# Antibody substitutions at a charged site on adenosylmethionine decarboxylase

A helical glutamate, flanked by a threonine and another glutamate, is the most distinctive residue of this site on archaeal adenosylmethionine decarboxylase. The binder is an antibody Fv. All structures and binding effects described here are computed, not measured.

Target sequence: MNGQHFILDAVCGTEERAKLDDEKLMQKVLSELPDVIKMNKLAAPFIVRGAEHNPGLTGVAIIETSNIVLHTFTETGKFSLDIFSVRQIDEEKVLEYMREKFNFKILRRNMFERL

Starting antibody: VH: QVQLPESGPRLVKPSETLSLTCSVSGESVDGRYARNTWIRQHPGKGLEWIGNIYHRGATLYSPSLKTRLTISIDTSKNQFYLRLNSATAADTAVYYCARRSSSSSSSSSGDYGMDVWGQGTTVTVSS VL: DIVMTQSPLSLPVTPGEPASISCRSSQSDDDDDDFNYLDWYLQKPGQSPQLLIYLASKRASGVPDRFSGSGSGTYFTLKISRVEAEDVGVYYCMQTSFDGSTFGQGTKVEIK

Predicted starting complex, target first:
Amino acid sequence: MNGQHFILDAVCGTEERAKLDDEKLMQKVLSELPDVIKMNKLAAPFIVRGAEHNPGLTGVAIIETSNIVLHTFTETGKFSLDIFSVRQIDEEKVLEYMREKFNFKILRRNMFERL
Amino acid sequence: QVQLPESGPRLVKPSETLSLTCSVSGESVDGRYARNTWIRQHPGKGLEWIGNIYHRGATLYSPSLKTRLTISIDTSKNQFYLRLNSATAADTAVYYCARRSSSSSSSSSGDYGMDVWGQGTTVTVSS
Amino acid sequence: DIVMTQSPLSLPVTPGEPASISCRSSQSDDDDDDFNYLDWYLQKPGQSPQLLIYLASKRASGVPDRFSGSGSGTYFTLKISRVEAEDVGVYYCMQTSFDGSTFGQGTKVEIK
């Protein structure tokens, strides 16, 4: 069985940038995304604030045999979402969820086979 | 509870700079979800968005005013400002400041509209 | 630049009757963006504007249930289920995009 890796790079406008710096919002997103992709969480999400010269957040959801990483860049309004799973990822449900939380333009989206 | 009095000269001569101050009371001008907005309304006309200044000083400006417009913030005075260079009679209007309140009940915070408005101040540019 | 077009521009109403105002964005249908940052404001005579609806459909705190918003993409509607005398004034939509915000021209609601 081959796993998948979904990559989403996106940009939010200036109106949206405050969301990218909100640790509580990132915790909510990383707590809810495992349910969207039908995976069991193994721990609470781990979130770290970036250095002053590179402001943003990085968060990791640790899930059964898989992970989700979200990185935000608050000065440019960009974010990167990485999902690695040993199962098939429903890309459209992930996008639907992200659009409920953020208004963004897609810069890139890719699905790669893994393992 | 949150109040936004506008202040500044009521009369501006053509070619001079129109300058206004919005004093914010009851919450921080620079909270994470702060959006500090200037709006104007010409006599007998509708509302016109001028620009926003956000947390840490990011701005969005109306394209029609962008080349003459500066919006700035002073966190120590809890104020934000409008400067519009090279004023003309077309800049005669009532000027409002507005914000989304940080005390709004929304936990998503960044989606709320402008629920707090100043009373407005009339600026006349006489030519 | 986005232009917001309201219809009608003038709306005489009878108290107790429903009213409906539309707002259309000039945003292209081919745009990949999904904007739902659409507000509705009421400016009563002699007053500052007040927020009625945000996110196209959510009522602001203290706004009566007779006000409802709907729509997505490029077309939005504000409805008043039963107009009251205190509802007179000018109604504005405002859309916020990547480049800033734009008000509609306003719809004047007045009692017949």

Antibody residues are marked HC (heavy chain) or LC (light chain) and numbered sequentially along each chain; unmarked residues belong to the target. Each trial is compared with the template, the best design so far, which carries forward unless replaced.

In the starting model, Glu15 meets HC Arg35, HC Tyr54 and HC Arg100. CDR-H1 reaches Asp21 and Asp22, while LC Phe98 lies against the strand and loop at Val11–Gly13.

## 1. HC 54

Changing HC tyrosine 54 to asparagine in CDR-H2 is predicted to be strongly deleterious. The tyrosine rests against Thr14 and Glu15 and hydrogen-bonds to the latter. The variant has no reliable pose, but asparagine probably lacks the reach and surface for either role.

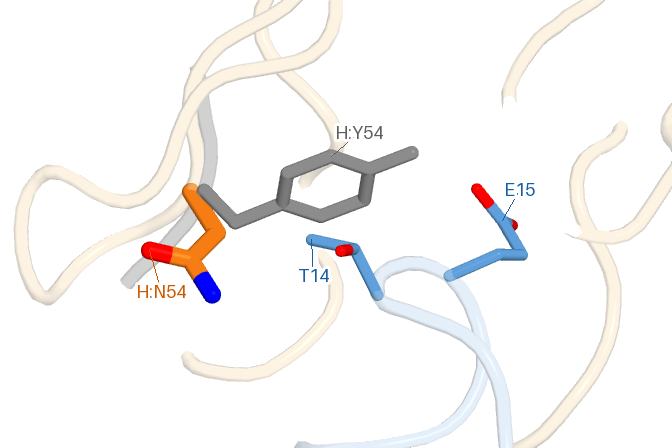
HC tyrosine 54 to asparagine, overlaid on the earlier pose near Thr14 and Glu15, with the old side chain gray, the new orange and target residues blue. Only one of the repeated predictions is pictured each time, with dashes for its possible hydrogen bonds; the text follows the consensus of the predictions, so the two can differ.

## 2. HC 33 and 35, LC 33 and 37

With HC tyrosine 33 to proline, HC arginine 35 to tyrosine, LC aspartate 33 to isoleucine and LC tyrosine 37 to threonine, computed binding goes down sharply. These CDR-H1 and CDR-L1 substitutions remove a salt bridge to Glu15 and hydrogen bonds to Glu16, Lys19 and Asp22. No dependable pose emerges, and blame cannot be apportioned.

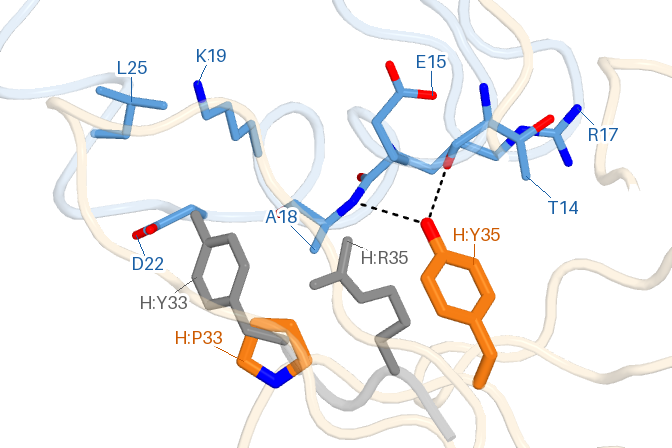
HC tyrosine 33 to proline and HC arginine 35 to tyrosine, near Glu15, Lys19 and Asp22.

## 3. LC 34

LC aspartate 34 to tyrosine, in CDR-L1, is predicted to be beneficial. The aspartate only grazes Arg99 and Asn103, whereas the ring lies against Asn103, Phe104 and Lys105. This added packing apparently outweighs a lost hydrogen bond between LC Tyr37 and Lys19. The variant becomes the template.

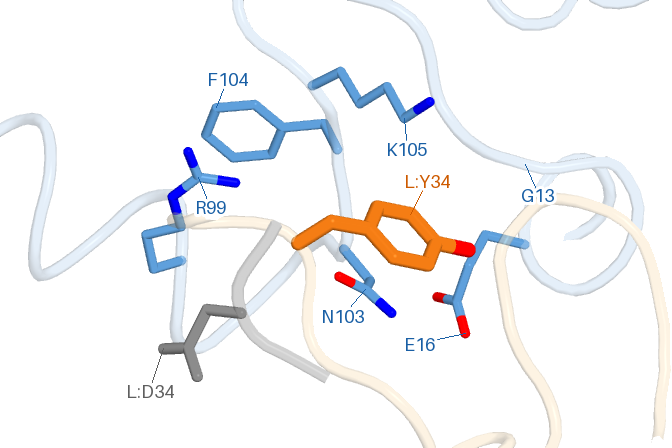
LC aspartate 34 to tyrosine, near Asn103, Phe104 and Lys105.

## 4. HC 33, 54, 56 and 59

Combining HC tyrosine 33 to phenylalanine, tyrosine 54 to phenylalanine, arginine 56 to lysine and threonine 59 to valine is predicted to be very harmful. The binding mode becomes uncertain. Removing the hydroxyls that bond to Asp22 and Glu15 is a plausible cause, though the substitutions are not separated here.

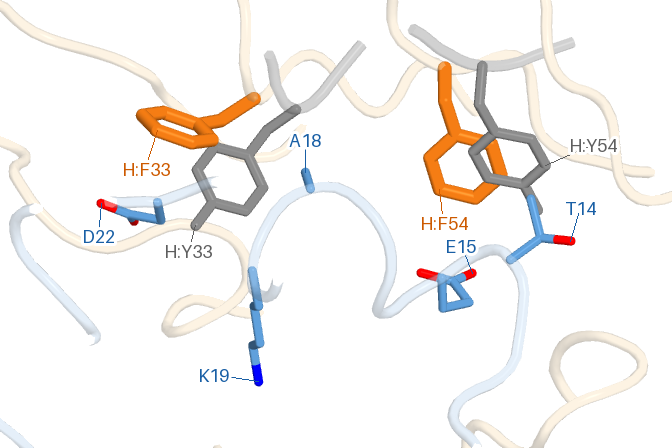
HC tyrosines 33 and 54 to phenylalanine, near Glu15 and Asp22.

## 5. HC 32 and 54, LC 35 and 98

A variant with HC arginine 32 to serine, HC tyrosine 54 to leucine, LC phenylalanine 35 to glycine and LC phenylalanine 98 to leucine is expected to be a much weaker binder. It cannot be placed with confidence. It gives up the HC Arg32 salt bridge to Asp21 and the rings covering Thr14 and Val11–Gly13, any of which could matter.

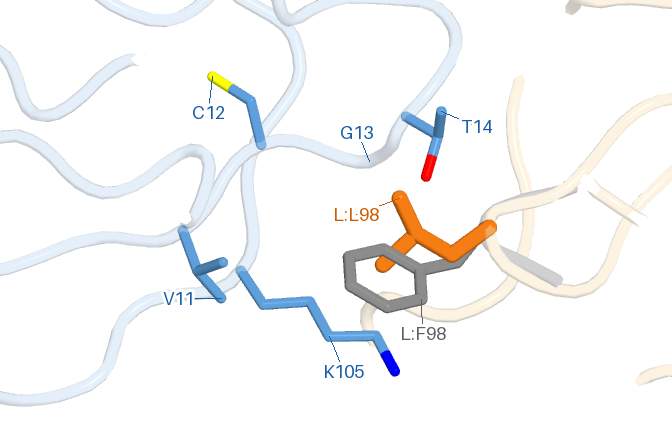
LC phenylalanine 98 to leucine, overlaid on the earlier pose near Val11, Cys12 and Gly13.

## 6. HC 54

On its own, HC tyrosine 54 to phenylalanine is predicted to be severely damaging. Packing on Thr14 and Glu15 survives, but Glu15 loses both the hydroxyl's hydrogen bond and its salt bridge with HC Arg100. A new bond from HC Tyr112 to Glu16 does not compensate. In this template, the hydroxyl seems to organize the contacts around Glu15.

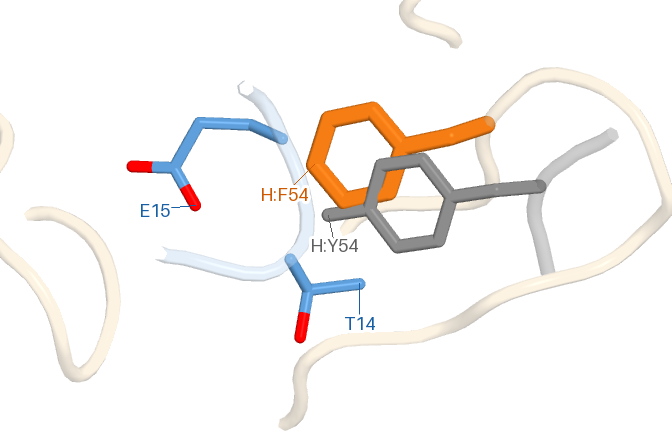
HC tyrosine 54 to phenylalanine, near Thr14 and Glu15.

## 7. LC 34

Computed binding goes down with LC tyrosine 34 to valine. Like the original aspartate, valine merely brushes Arg99 and Asn103, although HC Asp111 and LC Tyr37 regain polar contacts with Lys19. The tyrosine's advantage therefore seems to lie in its reach and packing, beyond simply removing a charge.

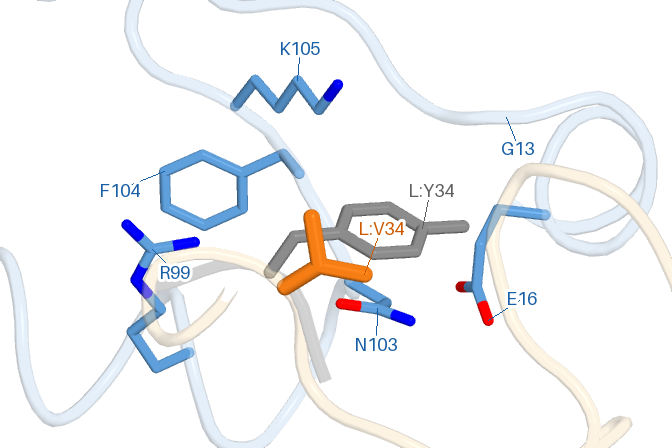
LC tyrosine 34 to valine, near Arg99, Asn103 and Phe104.

## 8. HC 33, 54 and 111, LC 98

Together, HC tyrosine 33 to methionine, HC tyrosine 54 to lysine, HC aspartate 111 to arginine and LC phenylalanine 98 to tryptophan are predicted to be highly deleterious. No trustworthy pose results. Both tyrosines lose their rings and hydroxyls, and tryptophan may crowd the Val11–Gly13 surface, but individual effects are unresolved.

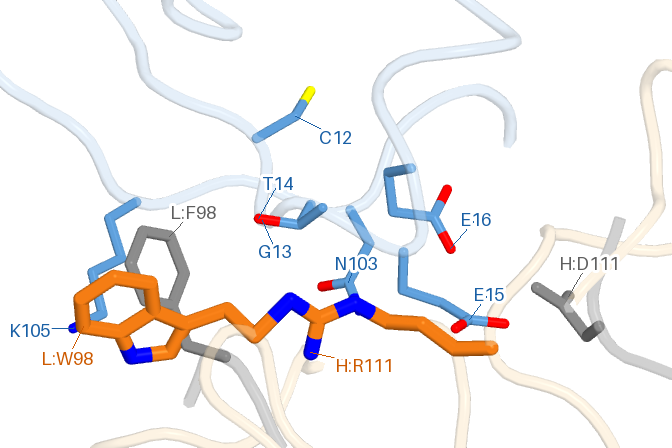
LC phenylalanine 98 to tryptophan and HC aspartate 111 to arginine, overlaid on the earlier pose near Gly13, Glu16 and Lys105.

## 9. HC 56

HC arginine 56 to lysine, in CDR-H2, is predicted to be neutral. Arginine bridges to Asp21 but sits near the like-charged Arg49. Lysine hardly reaches Asp21 and avoids Arg49, so the lost attraction and repulsion may cancel. The template is unchanged.

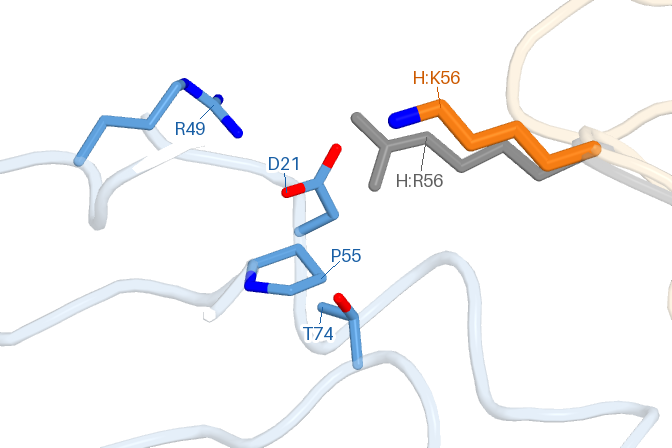
HC arginine 56 to lysine, near Asp21 and Arg49.

## 10. HC 54 and 56, LC 34 and 37

The combination of HC tyrosine 54 to phenylalanine, HC arginine 56 to lysine, LC tyrosine 34 to arginine and LC tyrosine 37 to arginine is predicted to be advantageous. The pose shifts. LC Arg37 replaces a hydrogen bond to Glu16 with a salt bridge, despite nearby Lys19. LC Arg34 trades ring packing for a backbone hydrogen bond with the like-charged Arg99, and HC Lys56 makes no stable contact.

HC Phe54 still packs on Thr14 and Glu15. Extra positive charge by the glutamates may offset its missing hydroxyl, but no substitution can be credited individually. All four enter the template.

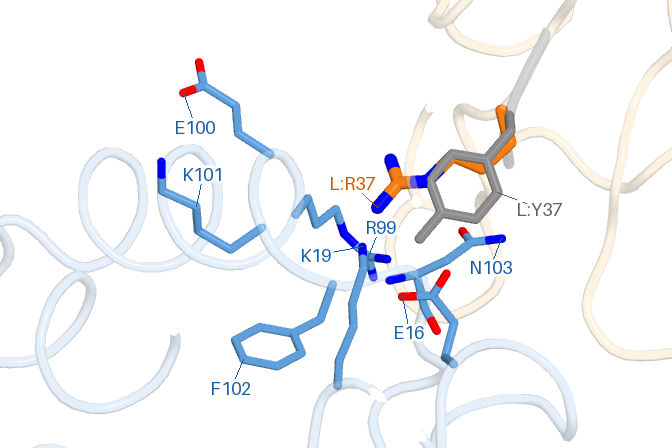
LC tyrosine 37 to arginine, with the old binder overlaid on the new pose near Glu16, Lys19 and Asn103.

## 11. HC 110

HC glycine 110 to serine, in CDR-H3, is predicted to be harmful. Glycine makes no lasting contact, while serine skims Glu15, Glu16 and Lys19, and HC Arg35 stops packing on Glu15. The loop may need glycine's flexibility or small size.

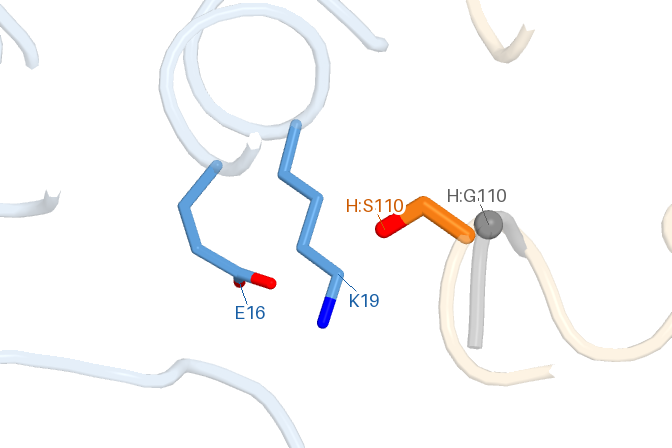
HC glycine 110 to serine, near Glu16 and Lys19.

## 12. HC 55, LC 34

Computed binding goes up with HC histidine 55 to tyrosine and LC arginine 34 to tyrosine. Where histidine has no persistent contact, HC Tyr55 packs on Ala18 and Asp21 and hydrogen-bonds to Asp21. LC Tyr34 recovers the Asn103–Lys105 surface and removes a positive charge beside Arg99. The pose moves again, and HC Lys56 bridges to Asp21. Either ring may contribute, and both join the template.

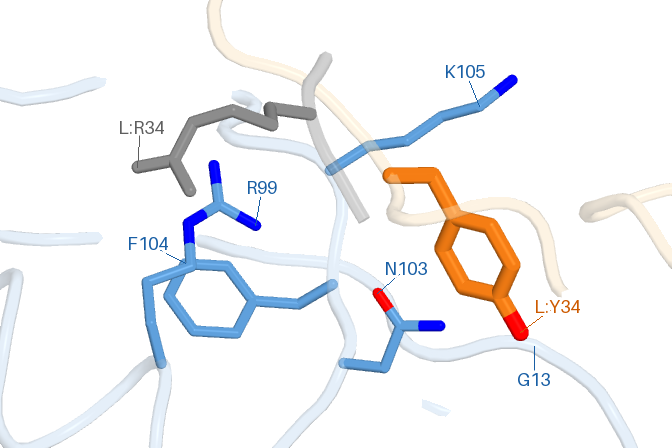
LC arginine 34 to tyrosine, near Arg99, Asn103, Phe104 and Lys105.

## 13. HC 58 and 100

Pairing HC alanine 58 to leucine with HC arginine 100 to lysine is expected to give a weaker binder. Leucine packs on Thr14 and Arg17, which alanine scarcely meets, but the CDR-H3 lysine fails to keep arginine's salt bridge with Glu15. That loss is the likelier cause, though it is not tested alone.

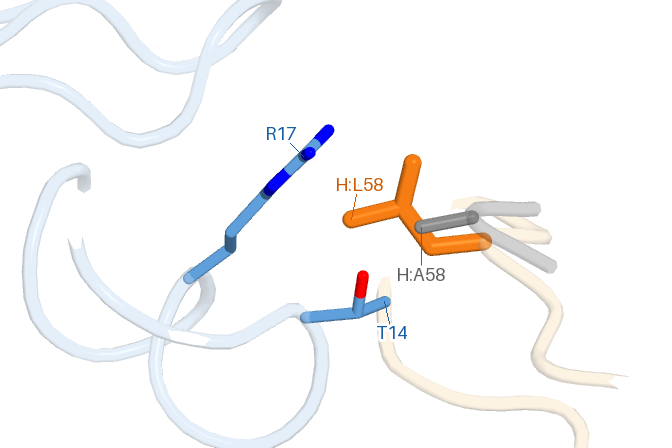
HC alanine 58 to leucine, near Thr14 and Arg17.

## 14. HC 33

HC tyrosine 33 to tryptophan is predicted to be very damaging. The larger ring still covers Ala18 and Lys19 and also presses against Asp22, but the hydrogen bond to Asp22 disappears. A hydroxyl that satisfies this carboxylate appears more valuable than extra surface.

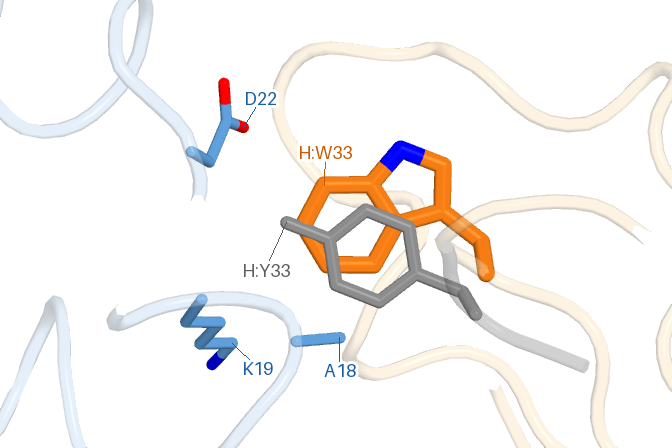
HC tyrosine 33 to tryptophan, near Ala18, Lys19 and Asp22.

## 15. HC 111, LC 35

HC aspartate 111 to asparagine with LC phenylalanine 35 to leucine is predicted to be harmless, without improving on the template. Neither residue at HC 111 engages the target consistently. LC 35 keeps its hydrogen bond to Asn103, a backbone contact that presumably does not need the ring.

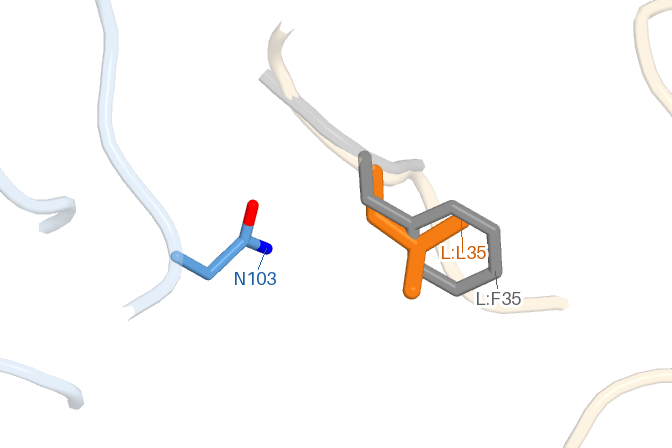
LC phenylalanine 35 to leucine, near Asn103.

## 16. LC 98

LC phenylalanine 98 to tyrosine, in CDR-L3, is predicted to be deleterious. Both rings pack on Val11, Cys12, Gly13 and Lys105, so the direct contacts do not explain the result. The added hydroxyl may be partly buried without a partner.

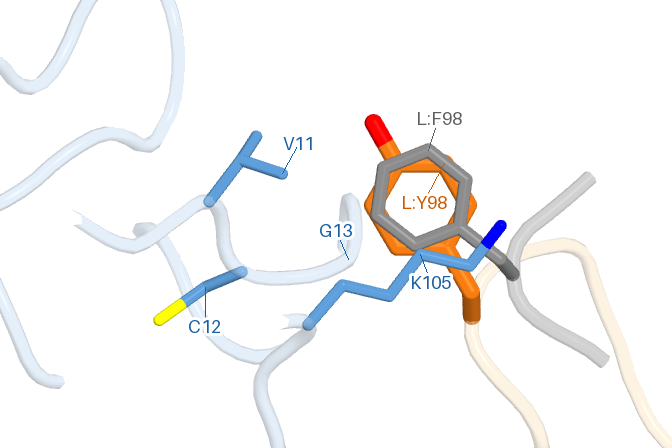
LC phenylalanine 98 to tyrosine, near Val11, Cys12, Gly13 and Lys105.

## Final design and target preferences

The best design comes from trial 12. It has a confidently modelled interface and is expected to be a much stronger binder than the start, differing by HC Phe54, HC Tyr55, HC Lys56, LC Tyr34 and LC Arg37.

Final antibody: VH: QVQLPESGPRLVKPSETLSLTCSVSGESVDGRYARNTWIRQHPGKGLEWIGNIFYKGATLYSPSLKTRLTISIDTSKNQFYLRLNSATAADTAVYYCARRSSSSSSSSSGDYGMDVWGQGTTVTVSS VL: DIVMTQSPLSLPVTPGEPASISCRSSQSDDDDDYFNRLDWYLQKPGQSPQLLIYLASKRASGVPDRFSGSGSGTYFTLKISRVEAEDVGVYYCMQTSFDGSTFGQGTKVEIK

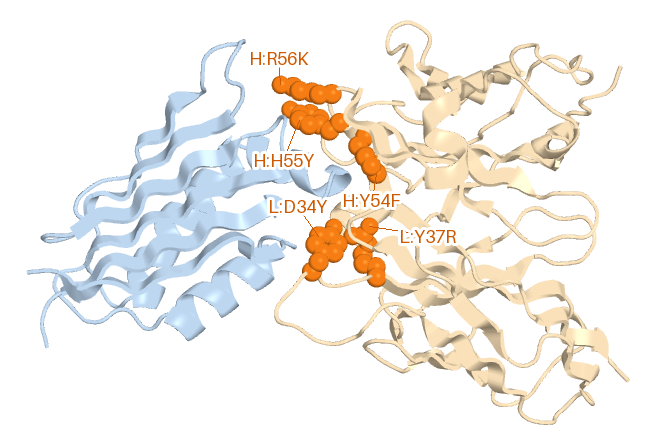
The final complex, with the target pale blue, the binder pale orange and side chains that differ from the start as orange spheres.

The predictions favor surrounding Glu15 with arginines, supplied in the final model by HC 35, HC 100 and LC 37. At Asp21 and Asp22 they favor positive charges at HC 32 and 56 and tyrosine hydroxyls at HC 33 and 55, with the clearest evidence for HC Tyr33. Rings provide the packing: HC 54 on Thr14 and Glu15, LC Tyr34 on Asn103–Lys105, and LC Phe98 on Val11–Gly13. HC 111 and LC 35 appear more permissive.

The predictions disfavor short side chains at LC 34, tryptophan at HC 33, serine at HC 110 and tyrosine at LC 98. At HC 54 they favor keeping an aromatic ring, and keeping its hydroxyl unless accompanying substitutions compensate for the loss.